# Tuning an antibody Fv against an Arthrobacter helix-turn-helix regulator

The surface covered by this antibody Fv ran from the end of one helix, along a loop rich in glycine and proline, to one face of the C-terminal helix. The target was a helix-turn-helix transcriptional regulator from Arthrobacter, and the sequence may represent just one domain of it.

Target: MNENETPQKPAAVKVLTRSEVASILGIAPKTLANWHSTGIGPPAMRLHGLVRYDEADFIAWYKACKAAS

Starting Fv: VH: EVQLVESGGGLVKPGGSLKLSCAASGFTFSLYPMSWVRQTPEKRLEWVAMISYNGDKTYYPDSVKGRFTISRDNAKNTLYLQMSSLRSEDTAMYYCARFIPLLAFDYWGQGTLVTVSA VL: DIQMTQSPASQSASLGESVTITCLASQTINNKLAWYQQKPGKSPQLLIYAADQLADGVPSRFSGSGSGTKFSFKISSLQAEDFVSYYCQQYYNFPYTFGGGTKLEIK

Folding the sequences together gives this model.
């Protein structure tokens, strides 16, 4: 009777690591860490004490960094 | 298109207070650090405040520390500068600017004039 | 604090000439150097970031070079609209600081 009550699978939360973001930006991971600690970097979150980046927020932020051509 | 529009400037006496606003549009305001930069009558540019994208970190040069407070309301897409204990040397055009660490200050508003005079 | 020494403070030139403006940082700023143009009565506009990268929509007659402490900004084939003011700025460490500016005047 509860076939419509099947638990909805959690939406996939795409997060990027510091290394992945640094690689996309072409910077050292230490540079990205310094941006995070000073608050001048892209939006970030913490998961289990580690800094992670929401992929959707990072992509939106990154569009402003790209050259027009 | 990115737009930054400052308001709230005016004439104020030394020791007075003034609150500036900057309305942002054309980008997702909550993703970016924001700054105030001022230009003196002598045309010198001076950075005066920075705030992180979520508002949890703020930075000031010694010349304004303790007298100016930067804040933001991400729900209203608005940046603020609360100025107090104003001095004649605070007279300047105050610009709102977006900061991107790869690009420096890539967009600036038109500015709002603050005049501090007895 | 990192001091930015910009020279010259003013420069005269004719249409079609080239000019070079320099900024000297009191300590290394790697490539974290920007150049801005400011027309009278207007706000600064970003021309160059990371010492040598043109911002979106900036004409190729503008160029930048340098790293560490010495930086140059060049305008080739000057146009009438180029006779305005220019500023360098370091964004390596707080407080972010600007050069004193260069006013470019037509001969």
């Amino acid at each position: 009777m509860n076939e419509n009550e099947t638990p909805q699978k959690p939406a996939a939360v795409k997060v990027l690591t510091r290394s992945e973001v640094a690689s996309i930006l072409g910077i050292a991971p230490k540079t990205l860490a310094n941006w995070h600690s000073t608050g001048i970097g892209p939006p970030a979150m913490r998961l289990h004490g580690l800094v992670r980046y929401d992929e959707a927020d990072f992509i939106a932020w990154y569009k402003a960094c790209k050259a027009a051509s | 298109e990115v737009q930054l529009v400052e308001s709230g400037g005016g004439l104020v006496k030394p020791g007075g207070s003034l609150k500036l606003s900057c309305a942002a549009s054309g980008f997702t305001f909550s993703l970016y650090p924001m700054s105030w930069v001022r230009q003196t009558p002598e045309k010198r540019l001076e950075w005066v405040a920075m705030i992180s994208y979520n508002g949890d970190k703020t930075y000031y040069p010694d010349s304004v520390k303790g007298r100016f407070t930067i804040s933001r309301d991400n729900a209203k897409n608005t940046l603020y500068l609360q100025m107090s204990s104003l001095r004649s040397e605070d007279t300047a055009m105050y610009y709102c600017a977006r900061f991107i660490p790869l690009l420096a200050f890539d967009y600036w508003g038109q500015g709002t004039l603050v005049t501090v005079s007895a | 604090d990192i001091q930015m020494t910009q020279s010259p403070a003013s420069q005269s030139a004719s249409l079609g000439e080239s000019v070079t403006i320099t900024c000297l940082a009191s300590q290394t700023i790697n490539n974290k150097l920007a150049w801005y143009q400011q027309k009278p009565g207007k706000s600064p506009q970003l021309l160059i970031y990371a010492a040598d990268q043109l911002a979106d929509g900036v004409p190729s007659r503008f160029s930048g070079s340098g790293s560490g402490t010495k930086f140059s900004f060049k305008i080739s084939s000057l146009q009438a609209e180029d006779f305005v003011s220019y500023y360098c700025q370091q964004y390596y460490n707080f407080p972010y600081t600007f050069g004193g500016g260069t006013k470019l005047e037509i001969k």

Numbering is sequential along each chain and follows no antibody scheme. Binder residues are labelled heavy-chain or light-chain. At the start, the heavy chain made most of the contacts, reaching the target's W35, S37 and T38, its G39–A44 loop, and D57, A60, W61, A64 and C65 on the last helix.

All structures and effects on binding here were computed from predicted models of the complex, and none was measured. Each step mutated the best design so far, called the reference, and was compared with it.

## Step 1: heavy-chain Y53L

With heavy-chain Y53L, the modelled interface deteriorated sharply, and the mutation was dropped. The CDR-H2 tyrosine had rested against the target's P43 and hydrogen-bonded to the backbone of A44. With leucine, the complex could not be modelled reliably. Aromatic rings sit well against proline, and leucine has neither a ring nor a polar group, so losing that combination probably explains the result.

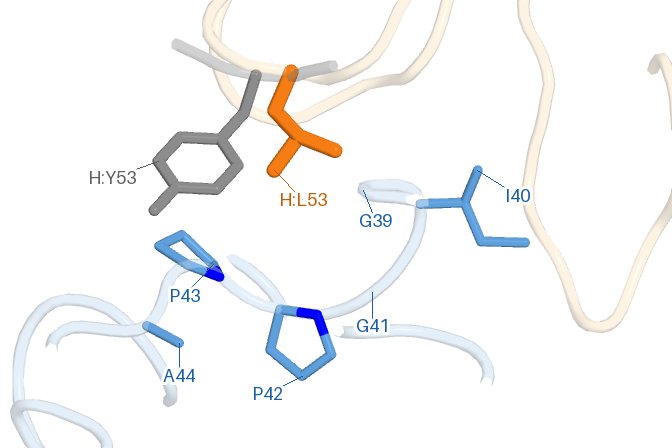
Heavy-chain Y53L beside the target's G39–A44 loop, with the old side chain in gray, the new one in orange and target residues in blue. Dashes in these pictures mark polar contacts in a single prediction; some don't hold up in repeat predictions, and the text doesn't count them.

## Step 2: heavy-chain Y59T

Heavy-chain Y59T made the modelled interaction stronger and became the reference. This CDR-H2 tyrosine had lain against the target's T38 and hydrogen-bonded to its backbone, whereas threonine only grazed it. Meanwhile, heavy-chain Y53 picked up the target's P42, and heavy-chain K57 reached G39. The smaller side chain may have let CDR-H2 settle more closely along the target loop, outweighing the lost hydrogen bond.

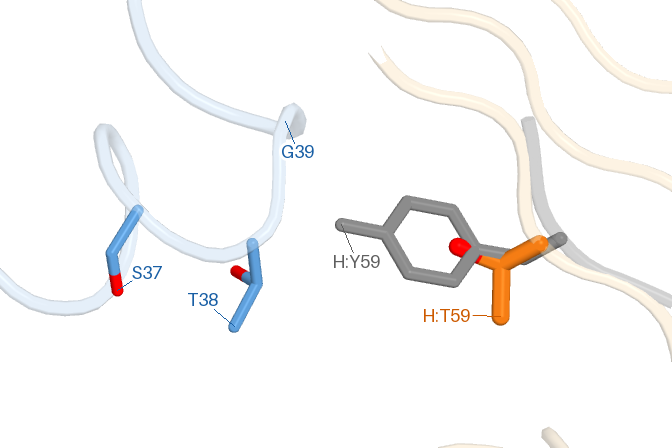
Heavy-chain Y59T next to the target's S37, T38 and G39.

## Step 3: heavy-chain F99W

The heavy-chain F99W variant was predicted to bind far more weakly and was set aside. The phenylalanine, in CDR-H3, had made a hydrophobic contact with the target's I40. Tryptophan left no trustworthy model of the complex to inspect. Several binder side chains converged on I40, so the larger indole probably lacked room.

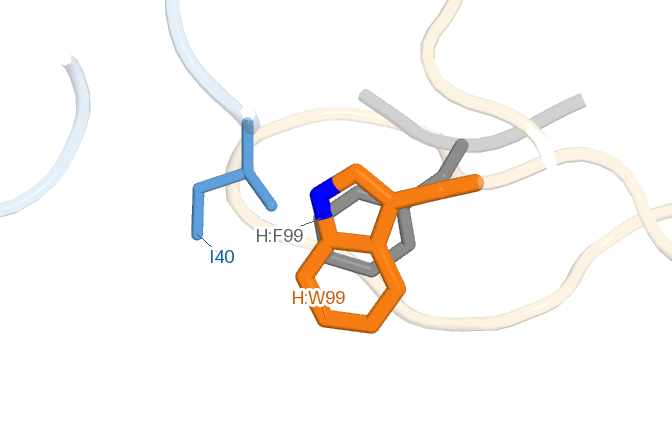
Heavy-chain F99W and the target's I40.

## Step 4: heavy-chain P33A

Heavy-chain P33A improved the modelled interface and was carried forward alongside Y59T. Both proline and alanine at this CDR-H1 position touched the target's I40, so the contacts alone did not explain the gain. Possibly a methyl group was enough to meet the isoleucine, without the bulk and backbone constraint of the proline ring.

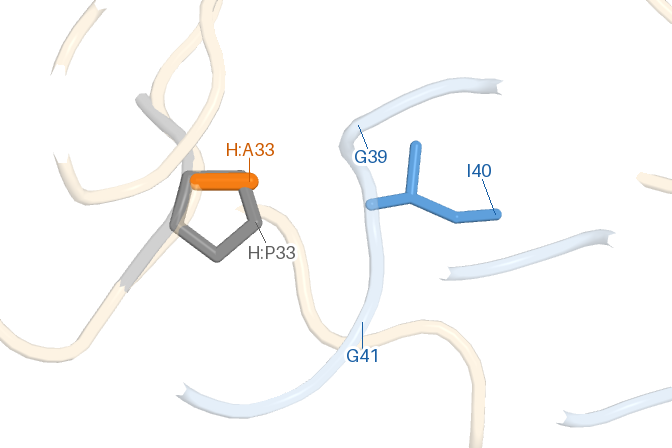
Heavy-chain P33A beside the target's G39, I40 and G41.

## Step 5: heavy-chain Y32F + light-chain D56Q

Heavy-chain Y32F + light-chain D56Q was predicted to bind more tightly, and both mutations joined the reference. In CDR-H1, phenylalanine kept the tyrosine's contacts with the target's W61 and A64 but gave up hydrogen bonding to the backbone of A60 and W61. In CDR-L2, glutamine retained a backbone-to-backbone hydrogen bond with the target's A68, while the aspartate's packing against A67 and A68 disappeared. Heavy-chain L103 and light-chain Y49 both gained contact with the target's last residue, S69.

A plain phenyl ring may have suited the nonpolar helix face, and removing a negative charge near the target's C-terminal carboxylate may have helped. Neither mutation was tested alone, so neither could be given the credit.

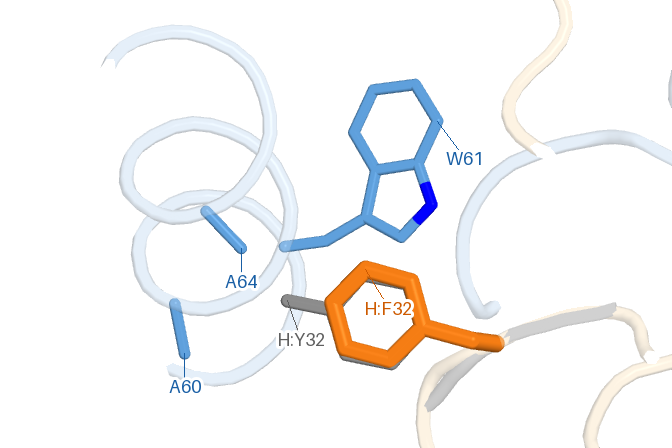
Heavy-chain Y32F against the target's A60, W61 and A64.

## Step 6: heavy-chain I100L

Heavy-chain I100L left the modelled interface about as good as before and was not kept. Isoleucine at this CDR-H3 position touched the target's C65, and leucine reached W61 as well. However, heavy-chain A33 lost its contact with the target's I40. The two similarly hydrophobic isomers seemed to trade one contact for another.

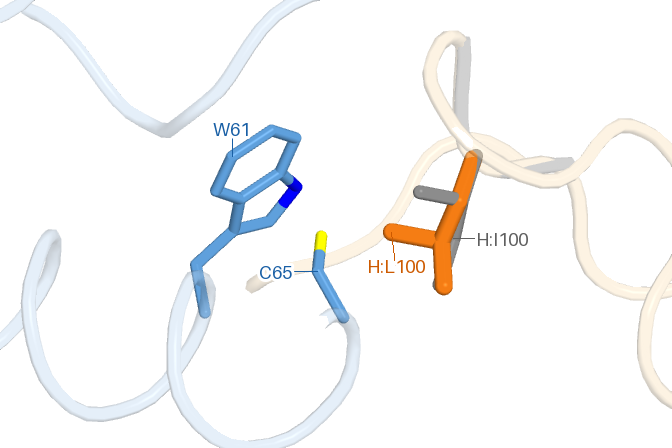
Heavy-chain I100L near the target's W61 and C65.

## Step 7: light-chain A55V

Predicted binding was essentially unchanged by light-chain A55V, so the reference stood. Alanine and valine at this CDR-L2 position each only brushed the target's A68. Elsewhere, heavy-chain L102 gained the target's C65 and heavy-chain L103 lost S69. The added carbons apparently found little surface to bury at this edge of the site.

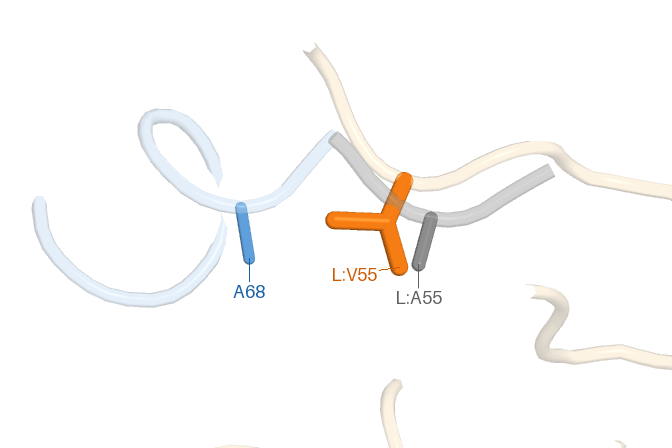
Light-chain A55V near the target's A68.

## Step 8: heavy-chain I100L + light-chain F94Y

With heavy-chain I100L + light-chain F94Y, the modelled interaction held roughly steady, and the pair was not adopted. The leucine extended the isoleucine's contact with the target's C65 to W61 and A64. In CDR-L3, the phenylalanine had touched the target's I40, but tyrosine lay against T38 instead and hydrogen-bonded to its backbone.

Heavy-chain L102 gained the target's C65 and light-chain Q56 gained A67, while heavy-chain A33 lost I40 and heavy-chain L103 lost S69. Since I100L alone had been neutral, the tyrosine's new hydrogen bond seemed to offer no net advantage over contact with I40.

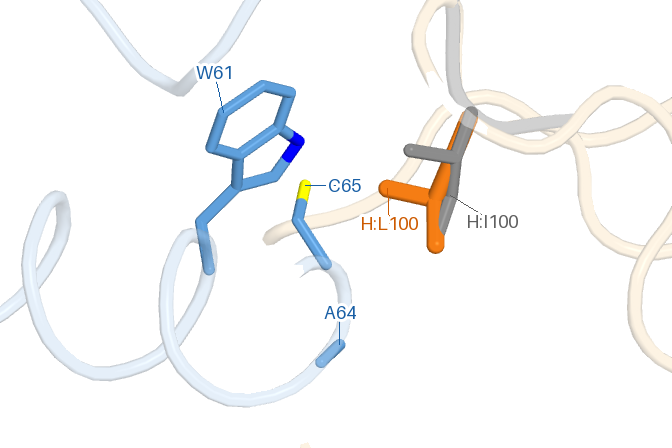
Heavy-chain I100L with the target's W61, A64 and C65.

## Step 9: heavy-chain L31G + light-chain F94L

The modelled interaction got weaker with heavy-chain L31G + light-chain F94L, and both were discarded. The CDR-H1 leucine had bridged the target's loop and last helix, touching P43, D57 and A60. Glycine only skimmed P43 and W61. On the light chain, leucine lost the phenylalanine's contact with I40 and found no consistent replacement.

Heavy-chain Y53 gained the target's P42, evidently without making up the difference. Both mutations removed nonpolar surface, and either could have caused the decline.

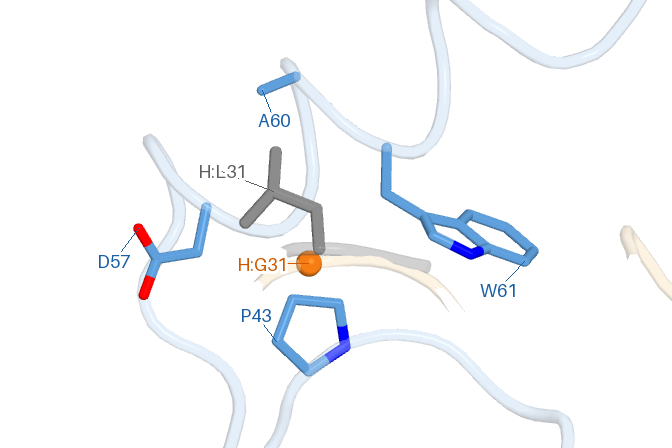
Heavy-chain L31G among the target's P43, D57, A60 and W61.

## Step 10: light-chain N31D

Light-chain N31D made no appreciable difference to the modelled interface and was left out. Neither asparagine nor aspartate at this CDR-L1 position consistently touched the target, so the new charge presumably had no partner to attract or repel.

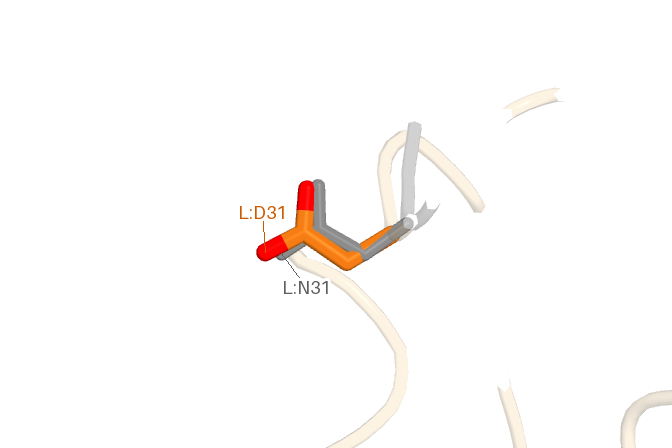
Light-chain N31D, with no target residue close enough to be drawn.

## Step 11: heavy-chain P101E

Heavy-chain P101E caused a large deterioration in the modelled interface and was rejected. This CDR-H3 proline had nestled among the target's W35, I40 and W61. Glutamate still touched W35 and I40 but lost W61.

The surrounding contacts shifted too. Heavy-chain I100 gained the target's W61 and A64, and heavy-chain L102 gained C65. In exchange, heavy-chain L31, A33 and L103 lost A60, I40 and S69, respectively. Placing a carboxylate among hydrophobic side chains was probably costly, and removing proline may also have loosened the CDR.

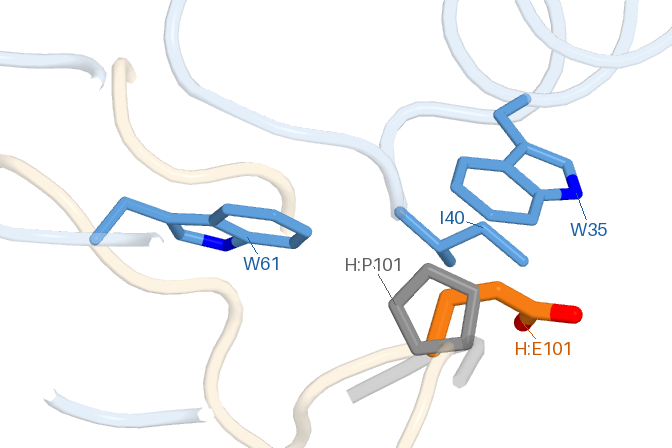
Heavy-chain P101E among the target's W35, I40 and W61.

## Step 12: heavy-chain F32M + T59Y

Heavy-chain F32M + T59Y was predicted to bind more weakly, so the reference was retained. Methionine touched the target's W61 and A64, as phenylalanine had. The restored tyrosine recovered its packing and backbone hydrogen bond with the target's T38. Light-chain Q56 gained contact with A68, but heavy-chain K57 lost G39 and light-chain F94 lost I40.

The loss at G39 mirrored step 2, supporting the idea that tyrosine here held CDR-H2 off the target loop. Replacing a rigid ring with flexible methionine may also have contributed, and the two effects could not be separated.

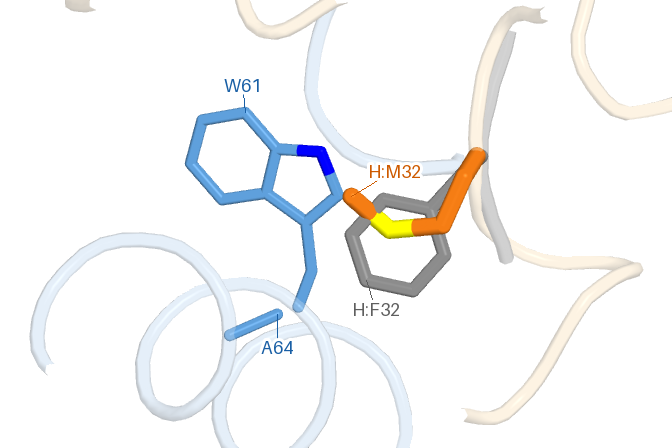
Heavy-chain F32M against the target's W61 and A64.

## Step 13: heavy-chain A33G

Heavy-chain A33G weakened the modelled interaction, and alanine stayed. Without the methyl group, this position no longer held contact with the target's I40. Heavy-chain K57 also switched from packing against the target's S37 to hydrogen-bonding with its backbone. Taken with step 4, this suggested a narrow preference: proline was perhaps too bulky or rigid, and glycine too small or flexible.

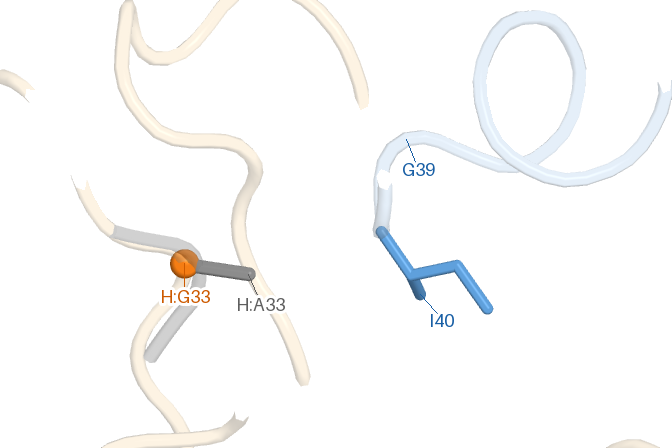
Heavy-chain A33G beside the target's G39 and I40.

## Step 14: heavy-chain L102F + light-chain F94L

For heavy-chain L102F + light-chain F94L, the modelled interface deteriorated, and neither mutation was kept. The CDR-H3 leucine had touched the target's W35, and phenylalanine reached beyond it to L25 and I27. However, heavy-chain L103 lost the target's C65, and the light-chain leucine gave up I40 for a faint contact with T38.

F94L had also been part of the decline in step 9, making it a reasonable suspect. It was never tested alone, though, so the value of the larger heavy-chain ring remained unknown.

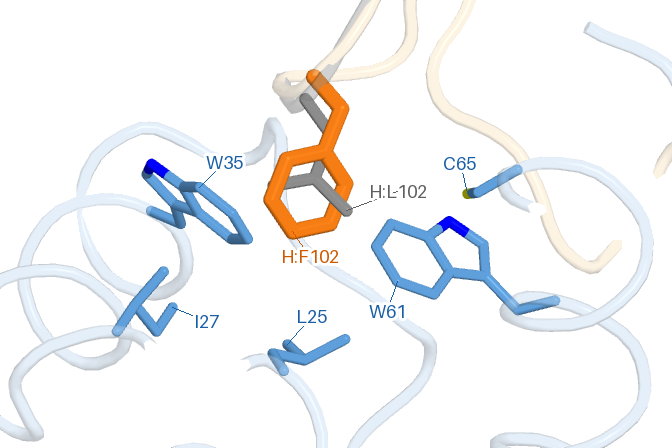
Heavy-chain L102F with the target's L25, I27, W35, W61 and C65.

## Step 15: heavy-chain L31W + light-chain Q56M

Heavy-chain L31W + light-chain Q56M was predicted to bind much more weakly and was not carried forward. Tryptophan touched the target's P43, D57 and A60, just as leucine had. Methionine kept the backbone hydrogen bond with A68, added another with S69, and lay along A67, A68 and S69. Heavy-chain Y53 also gained the target's P42.

These contacts did not explain the drop. The indole might have crowded the gap between loop and helix, or methionine might have favored a poorer arrangement at the target's tip, but neither was isolated.

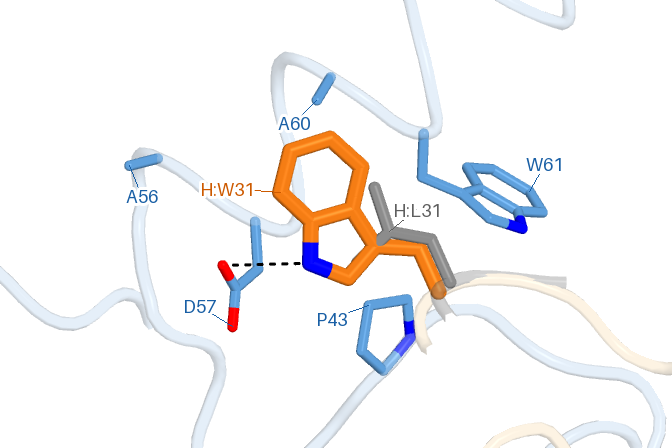
Heavy-chain L31W among the target's P43, A56, D57, A60 and W61.

## The final design

The best design was the reference from step 5, carrying heavy-chain Y32F + P33A + Y59T and light-chain D56Q. It was predicted to bind far more tightly than the starting Fv, and its interface was modelled with confidence.

Final Fv: VH: EVQLVESGGGLVKPGGSLKLSCAASGFTFSLFAMSWVRQTPEKRLEWVAMISYNGDKTTYPDSVKGRFTISRDNAKNTLYLQMSSLRSEDTAMYYCARFIPLLAFDYWGQGTLVTVSA VL: DIQMTQSPASQSASLGESVTITCLASQTINNKLAWYQQKPGKSPQLLIYAADQLAQGVPSRFSGSGSGTKFSFKISSLQAEDFVSYYCQQYYNFPYTFGGGTKLEIK

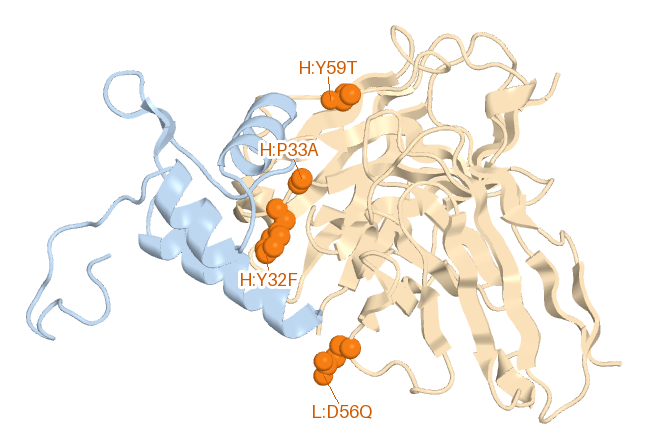
The final complex, with the target in pale blue, the binder in pale orange and side chains that differ from the start as orange spheres.

## What this target wants from a binder

The predictions favored a closely fitted, mostly nonpolar surface around the target's W35, I40 and W61. Heavy-chain P101 touched all three, and glutamate there was strongly disfavored. The target's I40 was also surrounded by heavy-chain A33, M50 and F99 and light-chain F94. Size appeared to matter: alanine beat proline and glycine at heavy-chain 33, and phenylalanine far outdid tryptophan at heavy-chain 99. An aromatic ring looked like the safer choice at light-chain 94, although that evidence came only from paired mutations.

Along the target loop, the models favored tyrosine at heavy-chain 53, for P43 and the A44 backbone, and the smaller threonine over tyrosine at heavy-chain 59. Along the last helix, the preferred design used heavy-chain L31, F32, I100 and L103, with leucine equally acceptable at position 100 and neutral light-chain Q56 at the tip. The choices at heavy-chain 31 and 32 and light-chain 56 also rested on paired mutations.

Overall, the predictions argued against putting charge into the hydrophobic centre, crowding or stripping the side chains around the target's I40, and assuming that an extra contact or hydrogen bond would make a better interface.